Start with an aspartate. It sits on a helix of the target, in the middle of the surface the binder covers, and three different binder residues reach for it. The target is the lysozyme inhibitor LprI-like N-terminal domain-containing protein from Pseudomonas, and the sequence used here may be one domain of it.

Target sequence: MRFYLFAFGLTALVAFQPAFAMDEEDYSATFNTCLDESKGTTRDMLSCISAETKLQDTRLNEAYQNTMATFSDPQKAKLKETQRLWIKYRDANCSLYTNATGGTIDALNTASCLLDMTKARADELSRFTEQDPSL

The binder was a minibinder of 80 residues, and this was where it began.

Starting binder sequence: MEESREIAKELLELISKQPDRNPDFAEEVLAKLEKLAEDNPEFAEAKERFEEYYDDEDDYGAYSSPRREIMLFALEFLAQ

That aspartate is the target's Asp57. In the starting design the binder's Ser64 and Ser65 hydrogen-bonded to it, and the binder's Arg68 formed a salt bridge with it. On one side of Asp57 lay a basic stretch of the target, Lys80, Arg84 and Lys88, faced by acidic residues in the binder's loops. On the other lay a mostly nonpolar patch, Ala107, Thr110, Ala111 and Leu114, covered by the binder's fourth helix.

Every structure and every outcome in this talk was computed from a model of the interface; nothing was measured at the bench. Each trial changed the running best, which at first was the starting design.

## Trial 1

Introducing p.Gln18Arg + p.Ala62Ile into the binder was predicted to lower its affinity for the target by a large margin. The starting design stayed the running best. Both positions are in loops. Gln18 had no steady contact with the target, and neither did Arg18. Ala62 had rested lightly among the target's Tyr64, Lys80, Gln83, Arg84 and Ile87, while Ile62 packed against Tyr64 and Gln83. Meanwhile the binder's Tyr63 lost its packing on Tyr64, and Ser65 lost its hydrogen bond to Asn61. Perhaps the bulkier isoleucine crowded its neighbours, though the two edits were not separated.

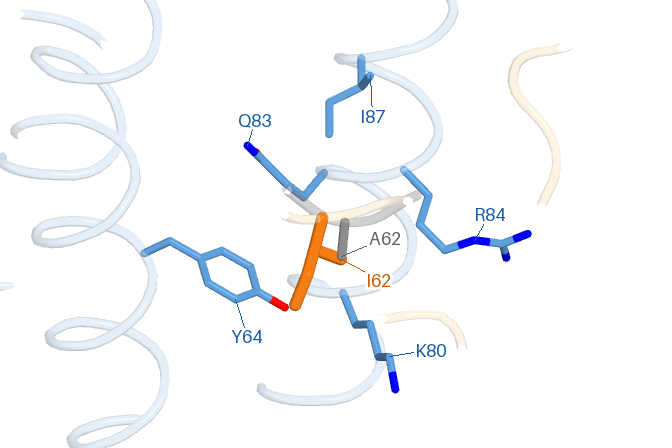
Close-up of p.Ala62Ile, with the old side chain in gray, the new one in orange and the target's Tyr64, Lys80, Gln83, Arg84 and Ile87 in blue. Here and below, any dashes link polar atoms that lie close in one sampled model; the text goes by what most predictions agree on, which may be fewer bonds.

## Trial 2

Next came p.Ala62Ile + p.Tyr63Arg in the binder, a pair expected to lower affinity for the target greatly. The starting design remained the running best. In it, the loop residue Tyr63 packed on the target's Asn61 and Tyr64, beside the lightly seated Ala62. The model could not place the new side chains with confidence, so there are no new contacts to read. One possible reason is charge: Arg63 would have brought a positive group towards a neighbourhood that already holds Lys80 and Arg84.

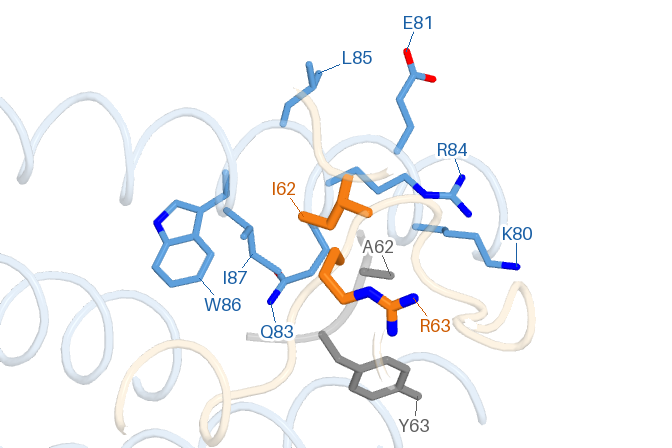
Close-up of p.Ala62Ile + p.Tyr63Arg, laid onto the earlier design's pose, near the target's Lys80, Gln83, Arg84 and Ile87.

## Trial 3

Our model estimated that p.Tyr63Arg + p.Ser64Trp strongly diminished binding, and the running best was unchanged. Here the second edit fell on Ser64, the loop residue whose hydroxyl-bearing side chain was hydrogen-bonded to the target's Asp57 and Arg90. Tryptophan is far larger and cannot pair with both of those charged residues as the small serine did, which may have contributed. Again the variant had no dependable pose, and the pair leaves the blame unassigned.

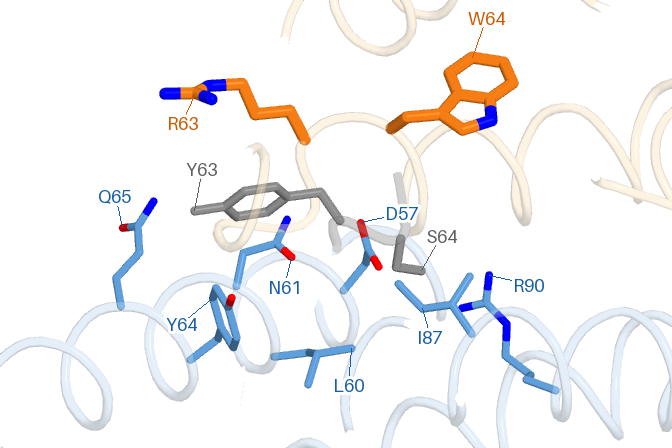
Close-up of p.Tyr63Arg + p.Ser64Trp, laid onto the earlier design's pose, near the target's Asp57, Asn61, Tyr64 and Arg90.

## Trial 4

The change was p.Leu75Ile + p.Glu76Asp, and the model's verdict was strongly destabilizing for binding. The starting design was kept. Both residues are on the fourth helix. Leu75 packed on the target's Ala107, Thr110 and Ala111; Glu76 packed on Leu46 and hydrogen-bonded to Ser50. These are conservative swaps: isoleucine is as greasy as leucine but branched differently, and aspartate keeps the charge on a shorter side chain. The shorter reach of Asp76 might have cost the link to Ser50, but with no reliable pose for the variant, that is only a guess.

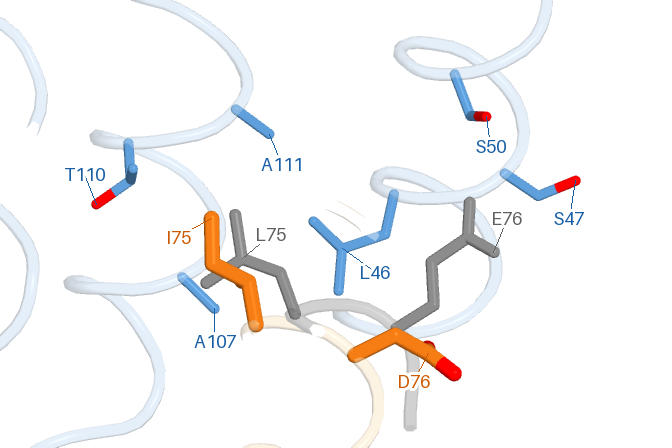
Close-up of p.Leu75Ile + p.Glu76Asp, with the target's Leu46, Ser47, Ser50, Ala107, Thr110 and Ala111.

## Trial 5

Picture the target bound by the p.Ser64Arg + p.Leu75Tyr variant: it was predicted to associate far less readily than the running best, still the starting design. Ser64 had been bonded to the target's Asp57 and Arg90, and Leu75 had been packed against Ala107, Thr110 and Ala111. Arginine at 64 could in principle attract Asp57, but it would also repel Arg90, a plausible drawback. Tyr75 would have put a bulky, partly polar ring over small target residues. The modelled position was too uncertain to say which mattered.

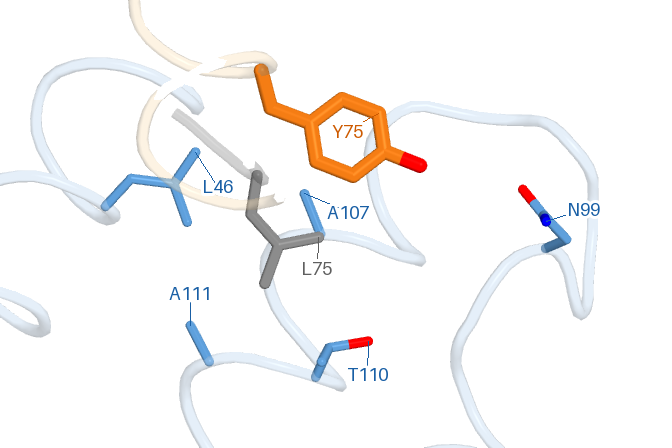
Close-up of p.Leu75Tyr, with the target's Leu46, Asn99, Ala107, Thr110 and Ala111.

## Trial 6

Applied to this binder, p.Ser16Thr + p.Glu57Lys was predicted to yield a much looser binder of the target, so the starting design carried on. Ser16, on the first helix, only grazed the target's Asp91, Ala92 and Ser95. Glu57, in a loop, lay just within range of Arg84. Lysine at 57 turns a negative charge into a positive one facing that arginine, so repulsion is a reasonable suspect. The new pose was not trustworthy enough to confirm it, and Thr16 was never tried alone.

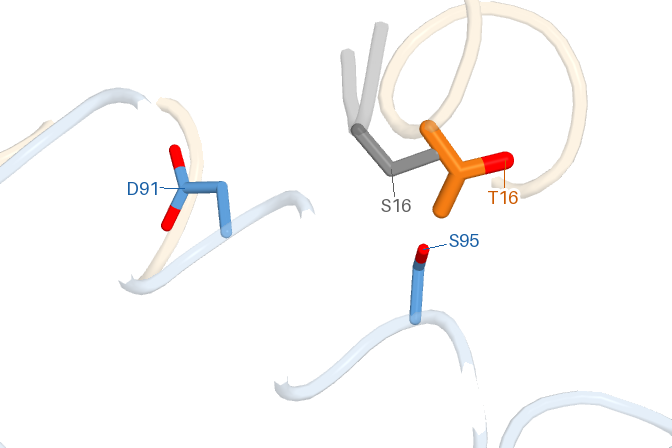
Close-up of p.Ser16Thr, with the target's Asp91 and Ser95.

## Trial 7

Introducing p.Gln18Val + p.Asp58Leu into the binder was predicted to lower its affinity for the target, again by a large amount. Nothing was carried forward. Gln18 had no steady partner. Asp58, in the loop facing the basic stretch, hydrogen-bonded through its backbone to the target's Lys80 and Arg84. Leucine has a backbone too, so those bonds were not ruled out by the swap; what certainly disappeared was a negative charge close to two positive residues. That loss may be part of the story, but the model gave no firm placement for the variant.

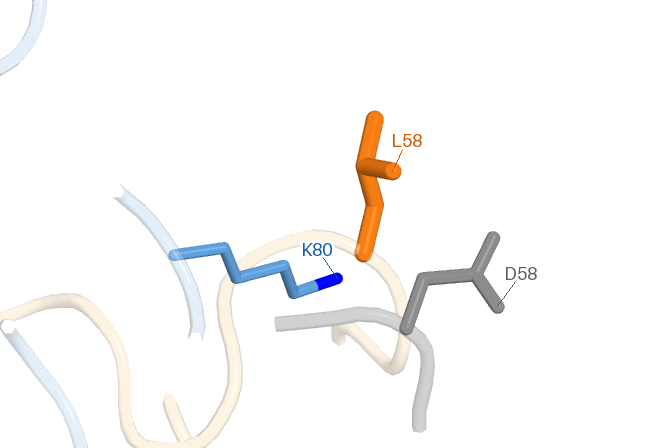
Close-up of p.Asp58Leu, with the target's Lys80.

## Trial 8

The pair p.Gln18Arg + p.Leu75Ala in the binder was expected to lower affinity for the target sharply, and the starting design held its place. Arg18 had made no steady contact in Trial 1, and nothing could be read for it here. Leu75, on the fourth helix, covered the target's Ala107, Thr110 and Ala111. Alanine keeps the nonpolar character but is much smaller, so it probably buried less surface there. That is inference, since the pose was unclear and the edits came together.

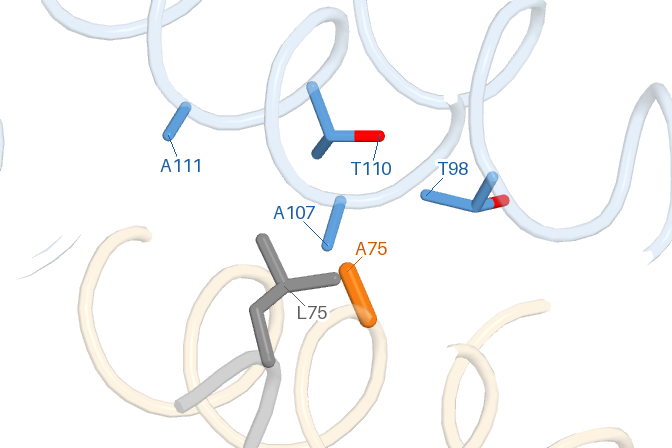
Close-up of p.Leu75Ala, with the target's Thr98, Ala107, Thr110 and Ala111.

## Trial 9

Our model estimated that p.Asp20Phe + p.Glu76Leu greatly diminished binding, leaving the starting design as the running best. This time the contacts were readable. In its loop, Asp20 had a salt bridge with the target's Lys88; Phe20 packed on Ile87 and Lys88 instead. On the helix, Glu76 gave up its hydrogen bond to Ser50, and Leu76 packed on Leu46 and Ser47. Ser64 also gained packing on Ile87. Against that, Asp58 lost its backbone bond to Arg84, Asp59 its salt bridge with Lys80, and Ser65 its backbone bond to Asp57. The lost charge pairing could outweigh the added packing, but neither edit was isolated.

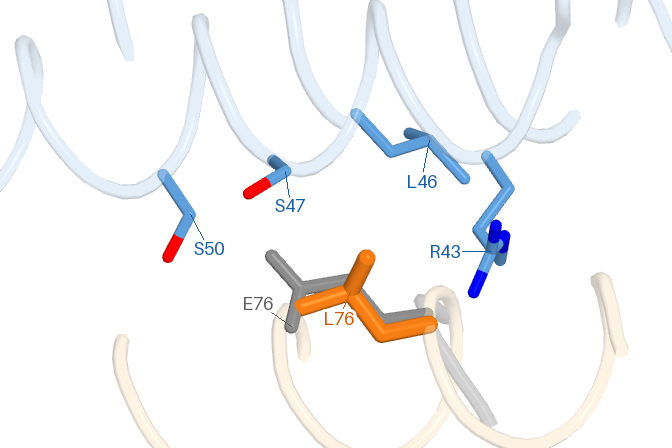
Close-up of p.Glu76Leu, with the target's Arg43, Leu46, Ser47 and Ser50.

## Trial 10

The change was p.Glu57Ala, alone, and the computed verdict was strongly destabilizing for binding. The starting design stayed in front. Glu57 had lain only loosely near the target's Arg84, and Ala57 had no steady contact at all. Without the glutamate, the binder's own Arg21 sat close to Arg84, like charge near like charge, and Asp59 lost its salt bridge with Lys80. Ser64 gained some packing on Ile87. The likely lesson is that a negative charge can matter beside a basic patch even when its direct contact looks faint.

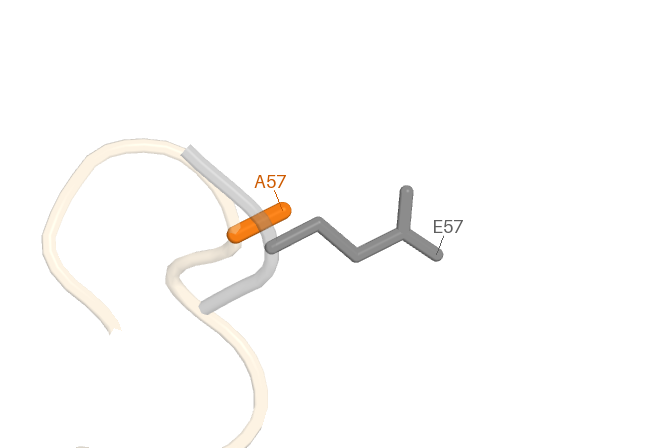
Close-up of p.Glu57Ala, where no target residue lies close enough to be drawn.

## Trial 11

Picture the target bound by the p.Pro19Phe variant: it was predicted to associate far more readily than the running best. This edit was carried forward, and the design holding it became the new running best. Pro19 sat in a loop without touching the target steadily. Phe19 packed on the target's Lys88. The only loss noted was the backbone hydrogen bond from Ser65 to Asp57. An aromatic ring can interact favourably with both the carbon chain and the positive charge of a lysine, which probably explains much of the gain.

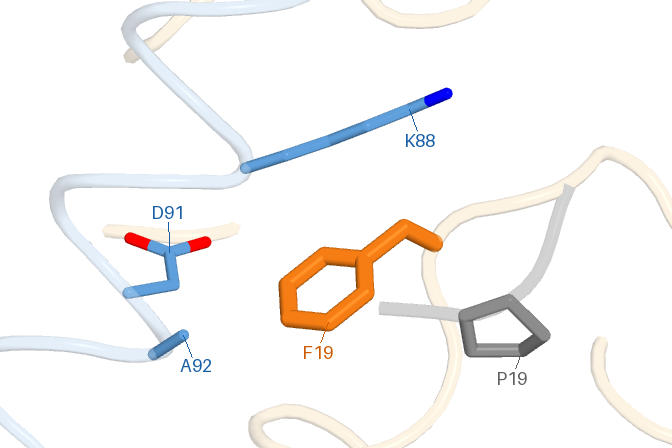
Close-up of p.Pro19Phe, with the target's Lys88, Asp91 and Ala92.

## Trial 12

Applied to the binder that now carried Phe19, p.Ser64Ala was predicted to yield a much looser binder of the target, and the running best stood. Ser64 had used its side chain to hydrogen-bond to the target's Asp57 and Arg90. Ala64 packed on Ile87 and kept only a backbone bond to Arg90. Nearby, Asp58 lost its backbone bonds to Lys80 and Arg84, and Asp59 its salt bridge with Lys80. Tyr60 gained packing on Arg84, while the binder's Arg67 drew close to the like-charged Arg90. With a single edit, the inference is firmer: the serine's polar group seems to matter beside these charged residues.

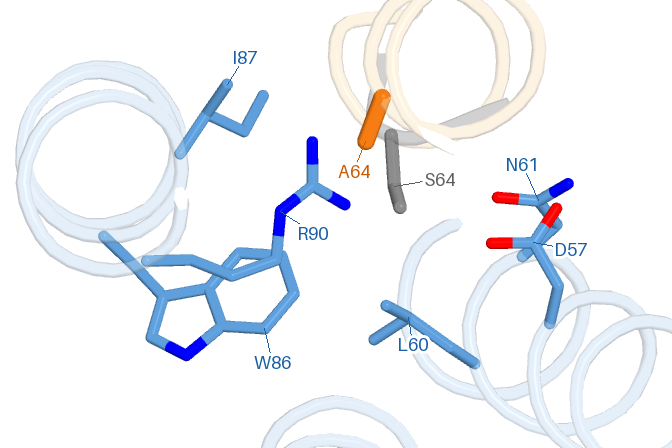
Close-up of p.Ser64Ala, with the target's Asp57, Asn61, Ile87 and Arg90.

## Trial 13

Introducing p.Ser64Ala + p.Glu76Ile into the binder was predicted to lower its affinity for the target, plainly but not drastically. The Phe19 design remained the running best. Ala64 again lost the side-chain bonds to Asp57 and Arg90 and packed on Ile87. On the helix, Glu76 had been hydrogen-bonded to Ser50; Ile76 packed on the target's Arg43 and Leu46, and the binder's Ala79 joined in on Arg43. Since Ser64Ala alone had already been unfavorable, it may account for the drop here, while the effect of Ile76 stayed open.

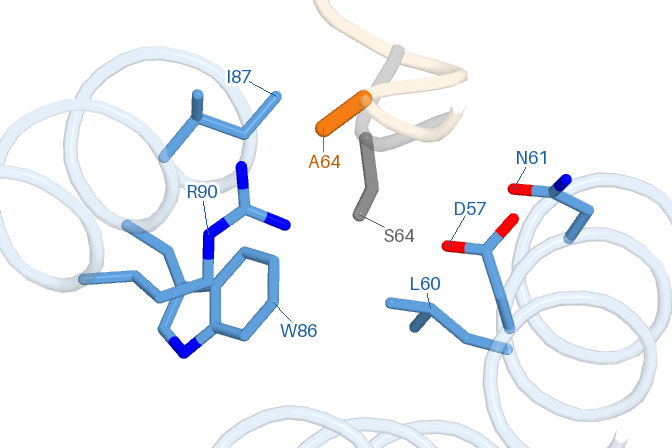
Close-up of p.Ser64Ala, one of the two edits, with the target's Asp57, Asn61, Ile87 and Arg90.

## Trial 14

Putting p.Arg68Val + p.Glu76Ile in the binder was expected to raise affinity for the target, a plain gain. Both edits were carried forward alongside Phe19, making a new running best. Arg68, on the fourth helix, had packed on the target's Thr53, Lys54 and Asp57 and held a salt bridge with Asp57. Val68 gave that up and packed on Thr53, Arg90 and Leu114. Ile76 settled on Arg43 and Leu46, as before, with Ala79 on Arg43. Tyr63 gained packing on Asn61, and Ser65 regained its backbone bond to Asp57. Nonpolar side chains probably suit the greasy part of this surface, but the credit belongs to the pair.

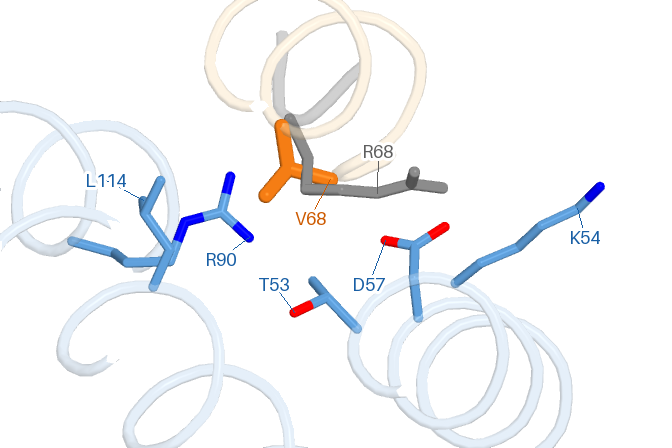
Close-up of p.Arg68Val, with the target's Thr53, Lys54, Asp57, Arg90 and Leu114.

## Trial 15

Our model estimated that p.Arg67Lys diminished binding, so the running best kept its arginine. Residue 67 is on the fourth helix, and both versions made a salt bridge with the target's Asp91. What went missing was the packing of the binder's Phe19 on that same Asp91. Lysine keeps the positive charge but lacks arginine's broad, flat charged group, which may be why it served less well as a partner here.

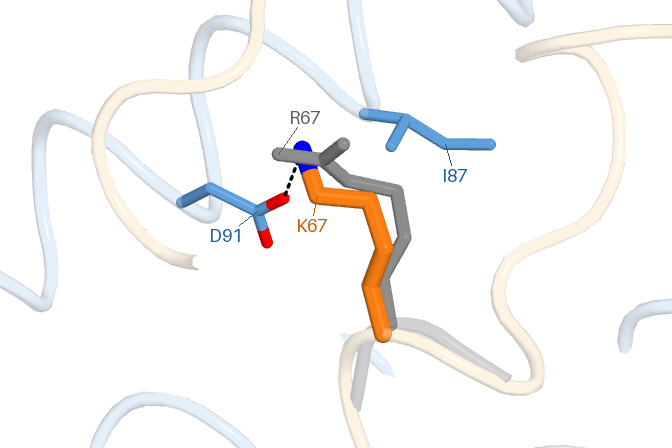
Close-up of p.Arg67Lys, with the target's Ile87 and Asp91.

## Trial 16

The change was p.Ala62Ser, and the predicted verdict was neutral for binding. It was not carried forward. In the loop, Ser62 stayed as lightly placed as Ala62 among the target's Tyr64, Lys80, Gln83, Arg84 and Ile87. Phe19 shifted its packing from Asp91 to Arg84 and Ile87, and Tyr63 lost its packing on Asn61. Serine is nearly as small as alanine, so it probably fitted without disturbance, and the gains and losses elsewhere seemed to balance.

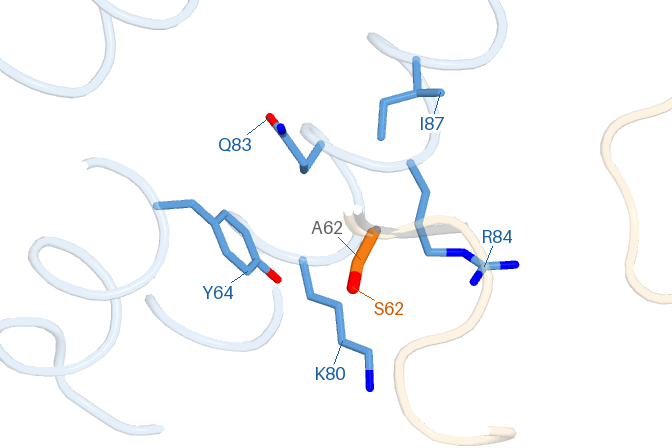
Close-up of p.Ala62Ser, with the target's Tyr64, Lys80, Gln83, Arg84 and Ile87.

## Trial 17

Picture the target bound by the p.Arg67Lys + p.Leu75Met variant: it was predicted to associate less readily than the running best, which was retained. Lys67 kept the salt bridge with Asp91, and Met75 packed on the same Ala107, Thr110 and Ala111 as Leu75 had. Ile76 added packing on Ser47, while the binder's Met71 lost its packing on Asp91. Arg67Lys had been unfavorable by itself, so it may explain this result; what methionine contributed cannot be told.

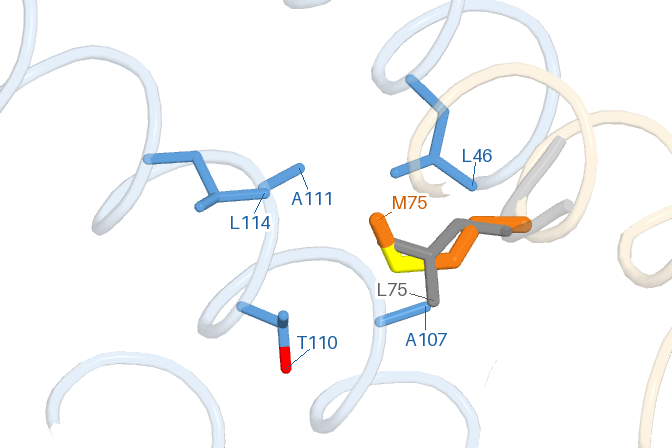
Close-up of p.Leu75Met, with the target's Leu46, Ala107, Thr110, Ala111 and Leu114.

## Trial 18

Applied to this binder, p.Gly61Met was predicted to yield a looser binder of the target, and the running best was left as it was. Gly61 sat in the loop at the fringe of Gln83, Arg84 and Ile87. Met61 packed on Arg84, and Ala62 picked up packing on Tyr64. On paper those are gains, so the contacts do not explain the drop. They are a useful reminder that more touching is not always better.

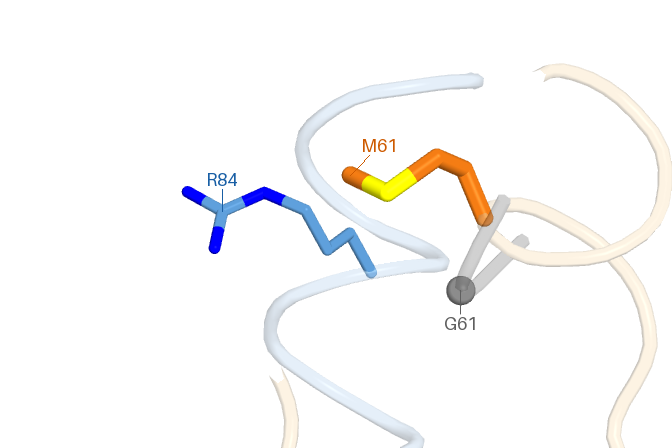
Close-up of p.Gly61Met, with the target's Arg84.

## Trial 19

Introducing p.Tyr63Leu into the binder was predicted to keep its affinity for the target about where it was. The running best was not replaced. Tyr63, in the loop, packed on the target's Asn61 and Tyr64 and hydrogen-bonded to Gln65. Leu63 lost all of that and lay only lightly against Ile87. The near-neutral outcome suggests that those tyrosine contacts contributed little overall, or that something the contacts do not show made up for them.

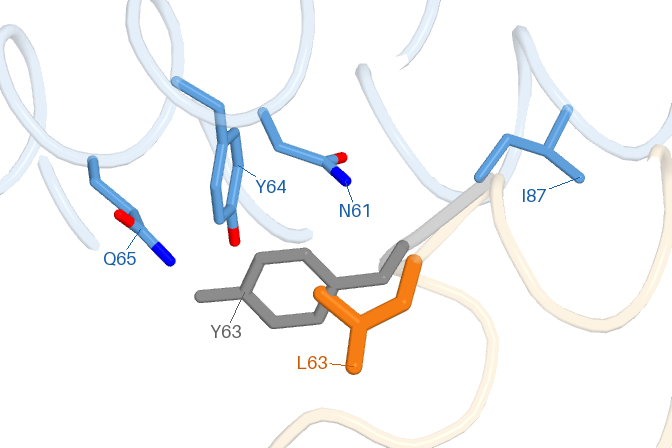
Close-up of p.Tyr63Leu, with the target's Asn61, Tyr64, Gln65 and Ile87.

## The design that came out on top

That was the last trial. The overall best was the design from Trial 14, the starting binder with p.Pro19Phe + p.Arg68Val + p.Glu76Ile, predicted to bind far better than the start. Whether it really binds is unknown.

Final binder sequence: MEESREIAKELLELISKQFDRNPDFAEEVLAKLEKLAEDNPEFAEAKERFEEYYDDEDDYGAYSSPRVEIMLFALIFLAQ

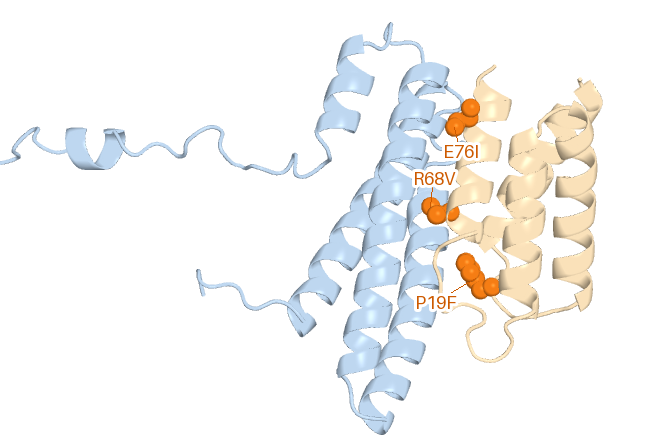
The whole final complex, with the target in pale blue, the binder in pale orange and the changed side chains at positions 19, 68 and 76 as orange spheres.

## What this target wants from a binder

The predictions favored a binder that treats the site as two surfaces. Towards the target's Lys80, Arg84 and Lys88, they favored acidic loops and an aromatic ring. Phe19 on Lys88 was the clearest single gain. Glu57 deserved to stay, since even alanine there was costly. Asp58 and Asp59 made contacts worth preserving, though Asp58 was only changed in a pair.

Around the target's Asp57 and Arg90, a small polar side chain was favored. Ser64 did that job, and alanine alone was strongly unfavorable; tryptophan and arginine also fared badly, but only in company. At position 67, arginine was preferred to lysine opposite Asp91.

Along the fourth helix, the predictions favored nonpolar side chains against Leu46, Thr53 and Leu114: Val68 and Ile76, credited together. Leu75 over Ala107, Thr110 and Ala111 was best left alone, with the caution that each of its replacements was tested beside another edit.

In the loop from 61 to 63, Gly61 was better than methionine. Position 62 tolerated serine, while isoleucine looked doubtful in its two pairs. Position 63 accepted leucine as well as tyrosine, while arginine appeared only in pairs that did poorly. What to avoid, then, is removing negative charge beside the basic stretch, stripping the polar group from Ser64, and adding bulk to the loop merely to gain contacts.